# A helical minibinder against the flagellar protein FlbD

The starting design is a 75-residue minibinder that lays two helices against the bacterial flagellar protein FlbD. Its first helix sits between a strand and a helix of the target, and its second runs along that same target helix.

Target sequence: MIQVTRFNGATYFLNAELIQSVEATPDTVITLVNHEKVVVKESVSQILSEFIQYQRLIHNPTLELPYNGEA

Starting binder: SARRRKIKRLVKSMVQFVYAEVLNTKARTARLEAAPDAGSPRSRRAIASLKASIRHDERMIPIFEQDFLDMFINK

The predicted pose of the binder on its target:
């Protein structure tokens, strides 16, 4: 799940698996696989950071937990 | 896998948009610096904010690319 902010300031969760493309014109527009477009306040850089963090979490769900002696 | 290829393509596309946004922001910053009111407190704050955003994005782009590679290819 990726947290985004709509123009009205409302927080919204997107399923990252449903993202088809992300563009900036100049607002960031996320196009979903069902052709729905979501305009968000976050920059593409912010969306990219959240997307990468999401992918890391689903590949290693213990990545954010404290480890004793493990990186 | 088809899913990993889709994710790689999406990340690469987003990185390209970040590059374009940085270039546009640099051009905007240069125009604000050349304006007659560039010395105003409001304009100076705007310029500083834009420059910080540029530096952040330029530092993050290679990290995004390397972190993505480490997650999917180097494993």
């Amino acid at each position: 799940m990726i947290q985004v902010t709509r123009f009205n300031g409302a927080t919204y969760f997107l399923n990252a698996e449903l993202i088809q493309s992300v563009e900036a014109t100049p607002d960031t527009v996320i196009t979903l696989v069902n052709h729905e477009k979501v305009v968000v306040k976050e920059s593409v850089s912010q969306i990219l950071s959240e997307f990468i963090q999401y992918q890391r979490l689903i590949h290693n769900p213990t990545l954010e937990l404290p480890y004793n002696g493990e990186a | 896998s088809a899913r990993r290829r889709k994710i790689k393509r999406l990340v690469k596309s987003m990185v390209q948009f970040v590059y374009a946004e940085v270039l546009n922001t640099k051009a905007r910053t240069a125009r604000l610096e050349a304006a007659p009111d560039a010395g105003s407190p409001r304009s100076r704050r705007a310029i500083a904010s834009l420059k910080a955003s540029i530096r952040h994005d330029e530092r993050m782009i290679p990290i995004f690319e390397q972190d993505f590679l480490d997650m999917f290819i180097n494993k």

On the binder's first helix, Ile7, Leu10, Val11, Met14, Phe17 and Val18 cover a largely hydrophobic surface that includes target Ile19, Val22, Val44, Leu48 and Phe51. On the second, Phe64, Asp67 and Met71 follow the target from Leu48 to Arg56.

All structures and binding outcomes here are predictions, untested by experiment. Each design is compared with its parent, the best design up to that point.

## The hydrophobic center

The first design changes leucine 10 to lysine and valine 11 to leucine. In the parent, Leu10 rests against target Ile19, Ser21 and Phe51, and Val11 against target Leu48 and Phe51. The computed effect on binding is negative, and the variant has no reliable placement on the target. Burying a lysine charge is a plausible cause, although the larger residue at 11 may contribute.

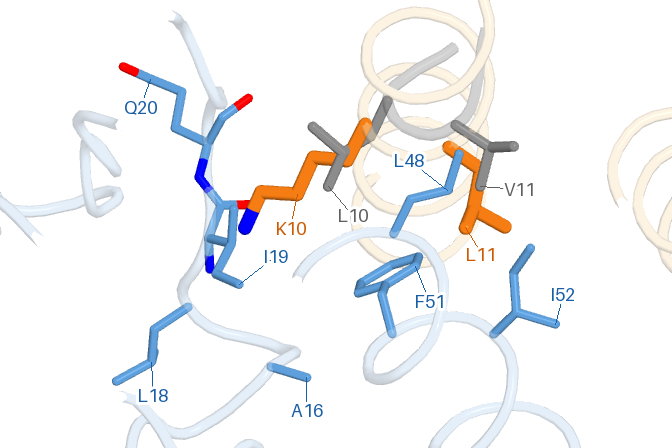
Leucine 10 to lysine and valine 11 to leucine are overlaid on the parent's pose, with old side chains gray, new ones orange, and target residues, including Ile19, Leu48 and Phe51, blue. In every panel, a dashed line is a polar contact in that particular model; only those that persist from model to model count as bonds in the text.

The next design changes leucine 10 to asparagine and valine 18 to phenylalanine, the latter where valine touches target Val44 and Ser45. With these in place, the binder is predicted to underperform the parent. Its position is uncertain, but asparagine may be too polar for leucine's site, or phenylalanine too bulky for valine's.

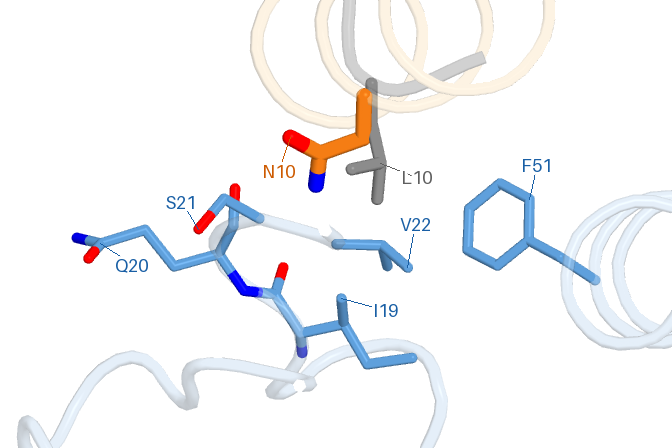
Leucine 10 to asparagine is overlaid on the parent's pose beside target Ile19, Ser21 and Phe51.

Leucine 10 to phenylalanine comes with phenylalanine 72 to histidine, at a position that only grazes target His59. Predicted engagement of the target wanes, and no convincing complex emerges. Position 10 stays hydrophobic here, so its shape may also matter, unless the loss comes from position 72.

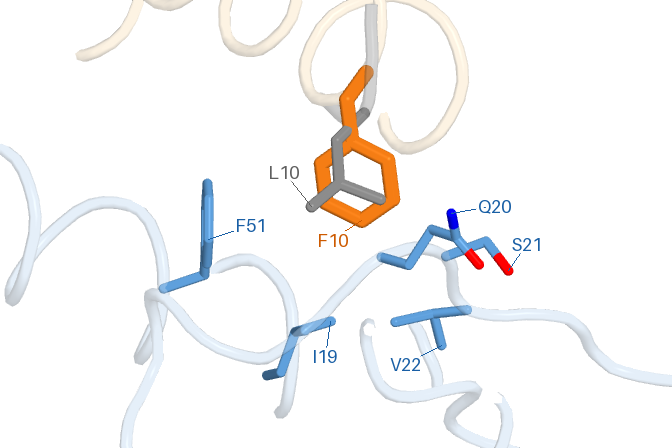
Leucine 10 to phenylalanine is shown with target Ile19, Ser21 and Phe51.

## Along the target helix

Isoleucine 7 to alanine is paired with methionine 71 to leucine. Ile7 contacts target Phe51 and Gln55, and Met71 contacts target Gln55 and Arg56. The pair is expected to improve binding greatly, and this design becomes the parent.

Ala7 still touches target Phe51, while Leu71 adds target Ile52 to methionine's contacts. Binder Asp70 gains a salt bridge to target Arg56, and binder Arg3 loses one to target Glu17. The shorter side chains may let both helices settle more closely, though neither substitution can be credited alone.

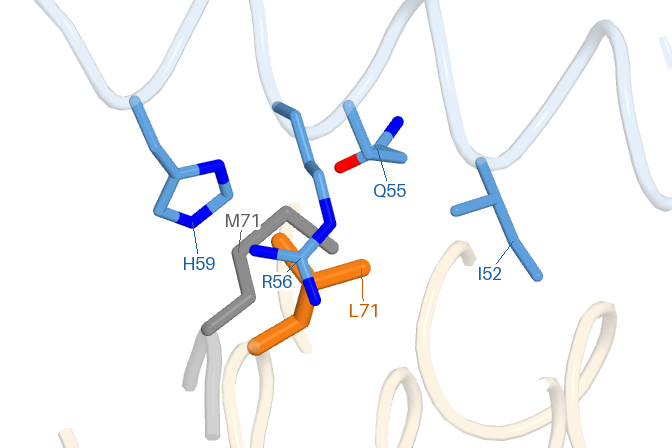
Methionine 71 to leucine is shown with target Ile52, Gln55 and Arg56.

The next substitutions are lysine 6 to glutamate and aspartate 57 to proline. Lys6 hydrogen-bonds to the backbone of target Glu17 and Ile19, while Asp57 brushes target Ser45. Computed against the new parent, the effect on binding is strongly negative, with no dependable pose. Either change could be responsible, since glutamate cannot donate lysine's hydrogen bonds and proline tends to disrupt a helix.

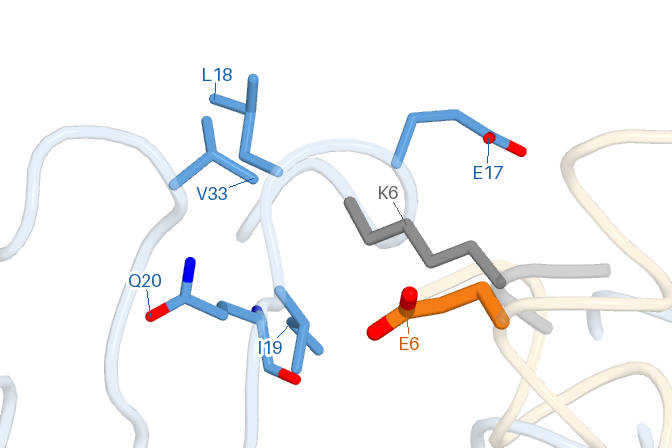
Lysine 6 to glutamate is overlaid on the parent's pose near target Glu17 and Ile19.

Arginine 4 to asparagine accompanies alanine 7 to tryptophan. Arg4 hydrogen-bonds to target His59, and Ala7 lies against target Phe51. With both substitutions in place, the modelled binder falls far short of the parent. Asn4 makes no lasting contact, whereas Trp7 reaches target Glu17, Phe51, Gln55 and Ile58, and binder Arg3 regains its salt bridge. Added contacts need not mean a better fit: the large ring may hold the helix away, and the lost hydrogen bond may also matter.

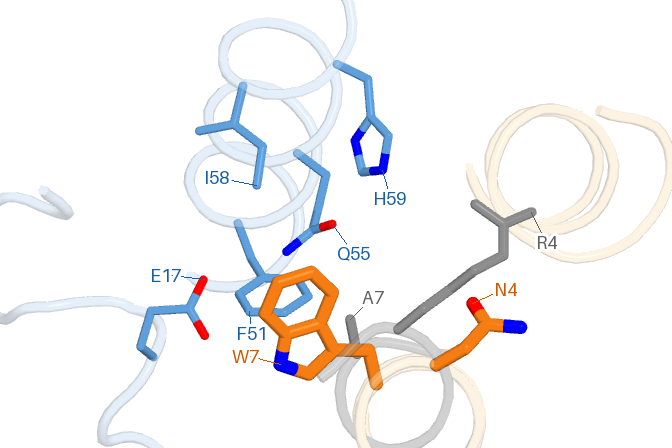
Alanine 7 to tryptophan and arginine 4 to asparagine are shown with target Glu17, Phe51, Gln55, Ile58 and His59.

Another design changes valine 11 to glutamate and leucine 71 to arginine. Val11 meets target Leu48 and Phe51, and Leu71 meets target Ile52, Gln55 and Arg56. Versus the parent, this variant is predicted to be much the weaker binder, and it cannot be placed with confidence. Glutamate probably brings charge into a nonpolar patch, while arginine may repel target Arg56.

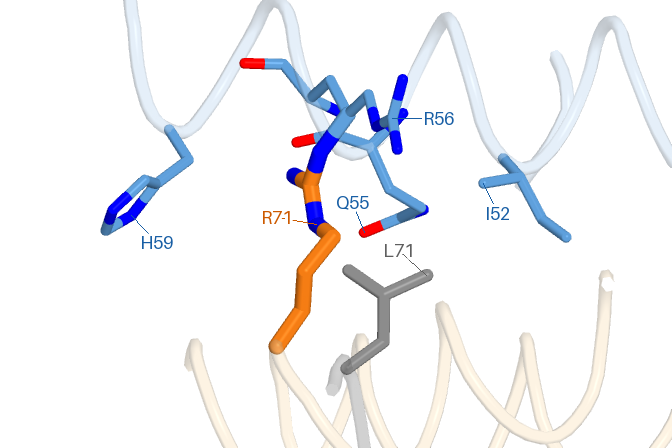
Leucine 71 to arginine is shown with target Ile52, Gln55 and Arg56.

The same two sites then receive valine 11 to alanine and leucine 71 to phenylalanine. Introduced into the parent, these produce a large loss in predicted binding and leave the pose unresolved. Both side chains remain nonpolar, which suggests a problem of size: too little at 11, too much at 71, or both.

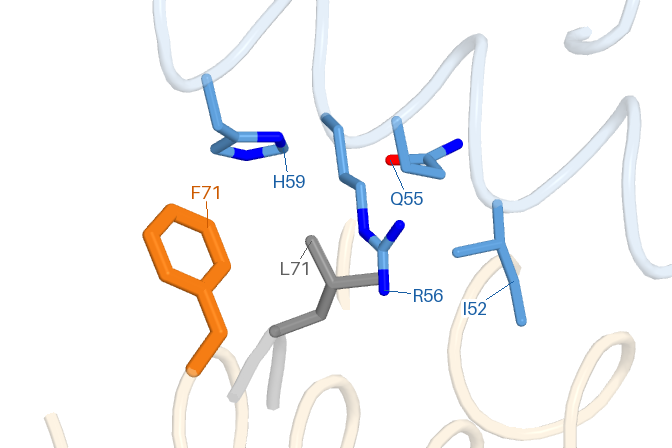
Leucine 71 to phenylalanine is shown with target Ile52, Gln55, Arg56 and His59.

Leucine 71 to phenylalanine is next paired with aspartate 70 to glutamate, where Asp70 forms a salt bridge with target Arg56. Modelled engagement of the target drops sharply. Glu70 keeps the bridge, but Phe71 trades target Ile52 for His59. Binder Phe64 also loses target Ile52, and binder Val18 loses target Val44. These scattered losses suggest that the binder shifts, perhaps to accommodate the ring.

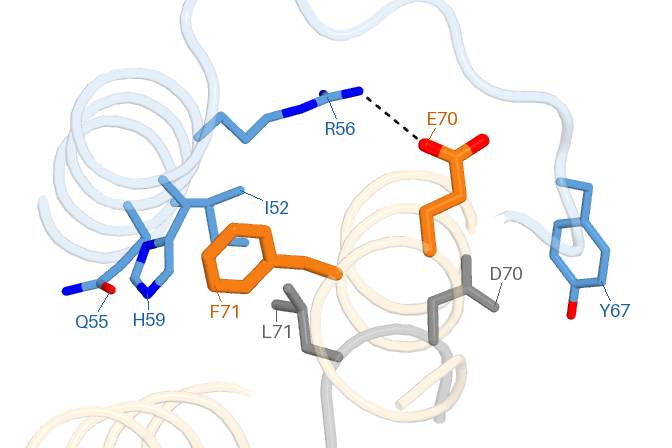
Leucine 71 to phenylalanine and aspartate 70 to glutamate are shown with target Ile52, Arg56 and His59.

Phenylalanine 64 to glycine comes with aspartate 70 to tryptophan. Phe64 covers target Leu48, Ser49 and Ile52, and Asp70 pairs with target Arg56. These substitutions are expected to weaken binding greatly. Gly64 scarcely reaches target Ile52, and Trp70 finds no stable partner. Binder Val15 and Met60 now meet target Leu48 and Ser49, respectively, but apparently cannot replace the ring and the salt bridge.

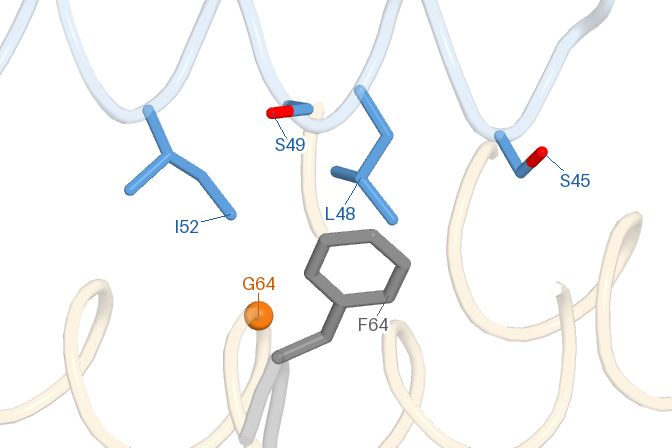
Phenylalanine 64 to glycine is shown with target Leu48, Ser49 and Ile52.

Alanine 7 to phenylalanine and leucine 71 to glutamine alter residues that touch target Phe51 and Ile52, respectively. The prediction makes this variant a far weaker binder than the parent, without a trustworthy pose. Crowding at 7 would agree with the tryptophan design, and a polar amide at 71 may suit target Ile52 poorly.

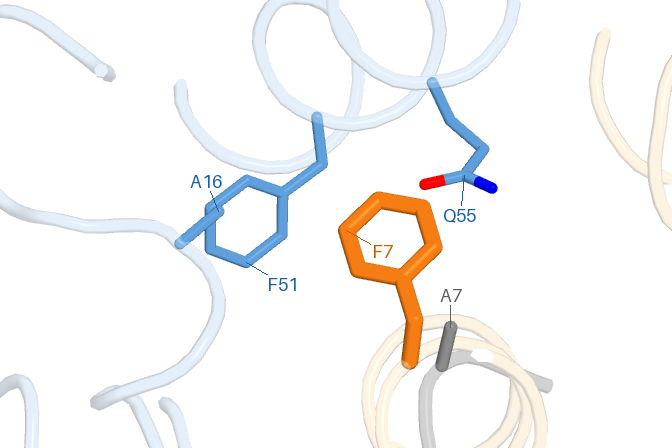
Alanine 7 to phenylalanine is shown with target Ala16, Phe51 and Gln55.

Valine 15 to asparagine is combined with aspartate 67 to valine. Val15 lightly touches target Leu48, while Asp67 lies on target Ile52 and forms a salt bridge with target Arg56. Together, the substitutions produce a large loss in computed binding. No reliable complex is available to inspect, but removing a charge partner of target Arg56 is a plausible cause, as is asparagine's weak preference for helices.

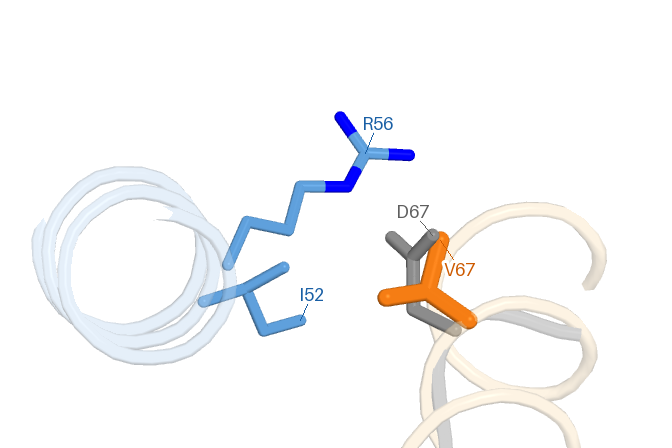
Aspartate 67 to valine is shown with target Ile52 and Arg56.

## The target strand and the surface around Val44

The next design changes valine 15 to isoleucine and phenylalanine 17 to alanine. Val15 skims target Leu48, and Phe17 lies across target Glu23, Ala24 and Val44. The computed effect on binding is positive, and both substitutions pass into a new parent.

Ile15 remains at the fringe of target Leu48, Ala17 only grazes target Val22 and Val44, and binder Arg3 again pairs with target Glu17. The local contacts do not explain the gain, although alanine may help stabilize the helix.

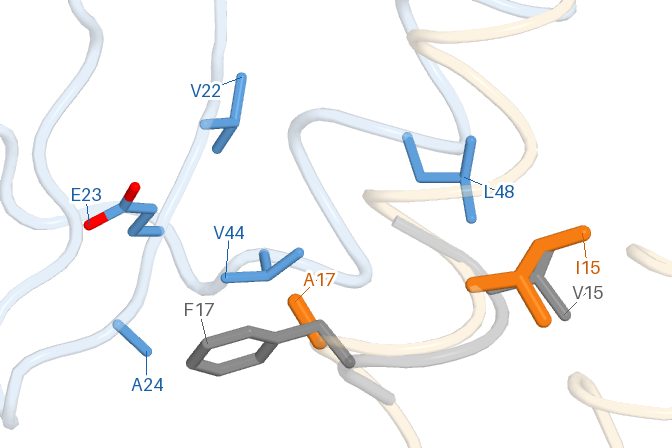
Phenylalanine 17 to alanine and valine 15 to isoleucine are shown with target Val22, Glu23, Ala24, Val44 and Leu48.

Leucine 10 to histidine is paired with valine 18 to leucine. Leu10 still contacts target Ile19, Ser21 and Phe51, and Val18 contacts target Val44 and Ser45. With this pair in place, the binder is predicted to underperform the parent by a wide margin.

Leu18 keeps valine's contacts and binder Glu21 reaches target Ala24, but His10 retains only target Phe51, and binder Lys6 loses its hydrogen bond to target Ile19. The losses cluster around position 10, suggesting that histidine fills leucine's site poorly.

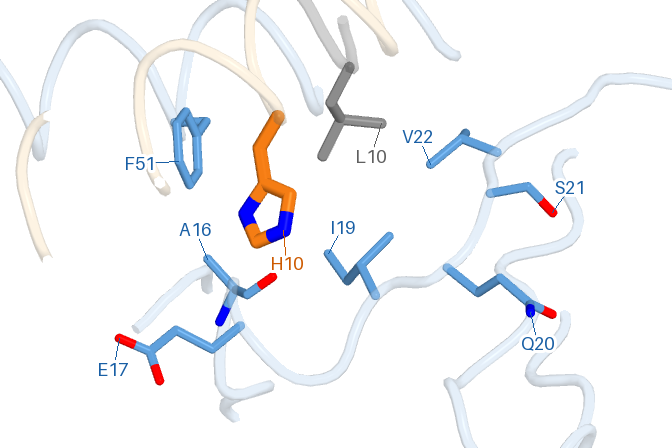
Leucine 10 to histidine is shown with target Ile19, Ser21 and Phe51.

Threonine 25 to tryptophan and lysine 75 to asparagine replace residues that have no consistent contact with the target. Predicted engagement intensifies, and this design becomes the parent. Trp25 rests on target Ser43, while binder Glu21 now contacts target Ser43 and Val44 and hydrogen-bonds to the backbone of target Ser45. Asn75 remains unengaged, so extension of the interface by tryptophan is a reasonable explanation, though it is not tested alone.

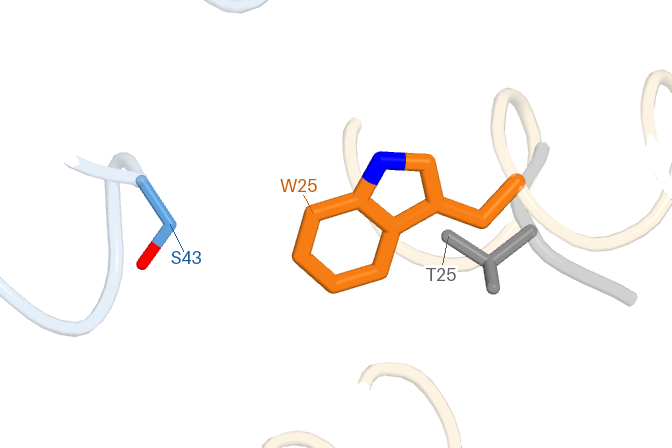
Threonine 25 to tryptophan is shown with target Ser43.

Alanine 17 to glutamine comes with aspartate 67 to glutamate. In this parent, Ala17 touches target Val44, and Asp67 contacts target Ile52 and Arg56. The pair is expected to leave binding about as it is. Glu67 preserves both the packing and the salt bridge. Gln17 keeps target Val44, adds target Glu23 and hydrogen-bonds to the backbone of target Ala24, gains perhaps offset by the cost of ordering a flexible side chain. The parent is retained.

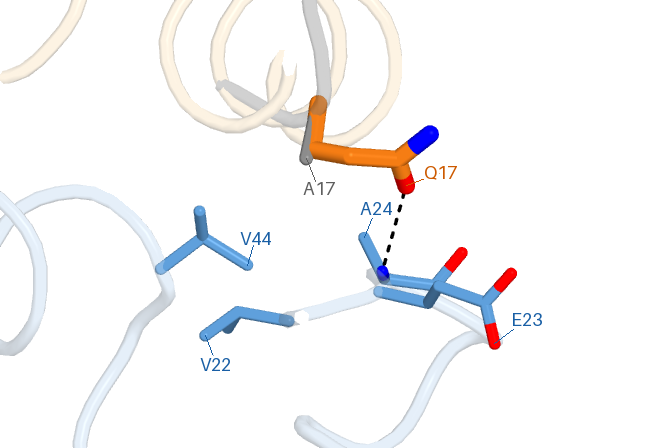
Alanine 17 to glutamine is shown with target Glu23, Ala24 and Val44.

Arginine 3 to glutamate accompanies alanine 17 to glutamate. Arg3 forms a salt bridge with target Glu17, and Ala17 sits against target Val44. Introduced into the parent, these produce essentially no net change in predicted binding, and neither is kept. Binder Glu3 loses the bridge, while binder Glu17 makes the same contacts as glutamine does there. Both positions may be tolerant, or their effects may cancel.

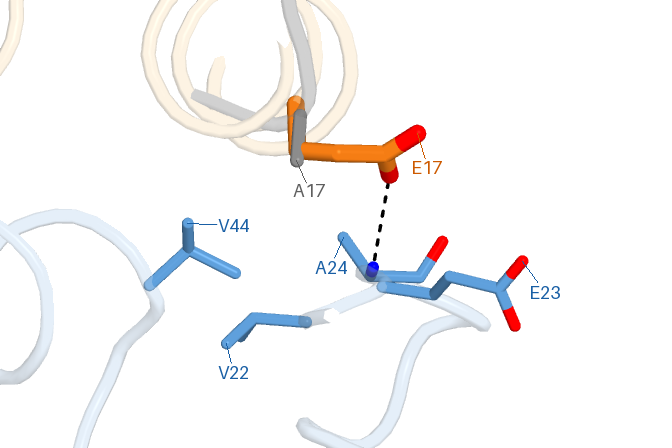
Alanine 17 to glutamate is shown with target Glu23, Ala24 and Val44.

## The whole interface

The best design overall carries Ala7, Ile15, Ala17, Trp25, Leu71 and Asn75. Its interface is modelled with confidence, and it is predicted to bind far better than the starting design.

Final binder: SARRRKAKRLVKSMIQAVYAEVLNWKARTARLEAAPDAGSPRSRRAIASLKASIRHDERMIPIFEQDFLDLFINN

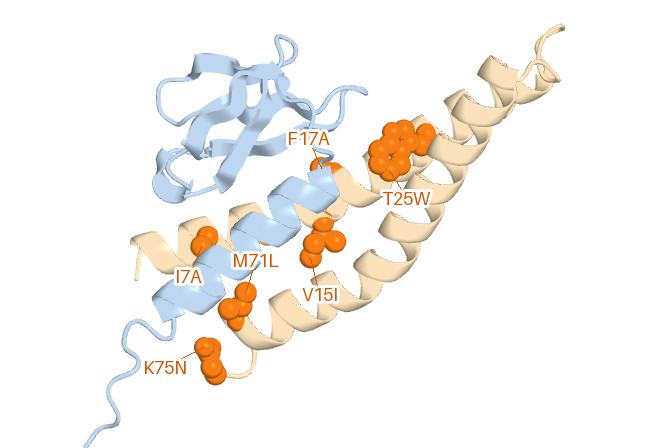
The final complex shows the target in pale blue and the binder in pale orange, with side chains that differ from the start as orange spheres.

Because the substitutions come in pairs, preferences at single positions remain inferences. The predictions favor a closely fitted hydrophobic center, with binder Leu10, Val11 and Met14 around target Phe51, binder Val18 on target Val44, and binder Phe64 over target Leu48 and Ile52. Size appears to matter alongside polarity: a small residue suits binder position 7, leucine suits 71, and every design that replaces Leu10 fares worse.

Around this center, the predictions favor binder Lys6 as a hydrogen-bond donor to the target backbone and acidic residues at binder 67 and 70 facing target Arg56. Binder Glu21 and Trp25 extend the interface to target Ser43, while binder position 17 accepts alanine, glutamine or glutamate. The changes to avoid in the binder, by the same predictions, are charged or polar residues in the hydrophobic center, large rings at 7 or 71, loss of the ring at 64, and proline within the second helix.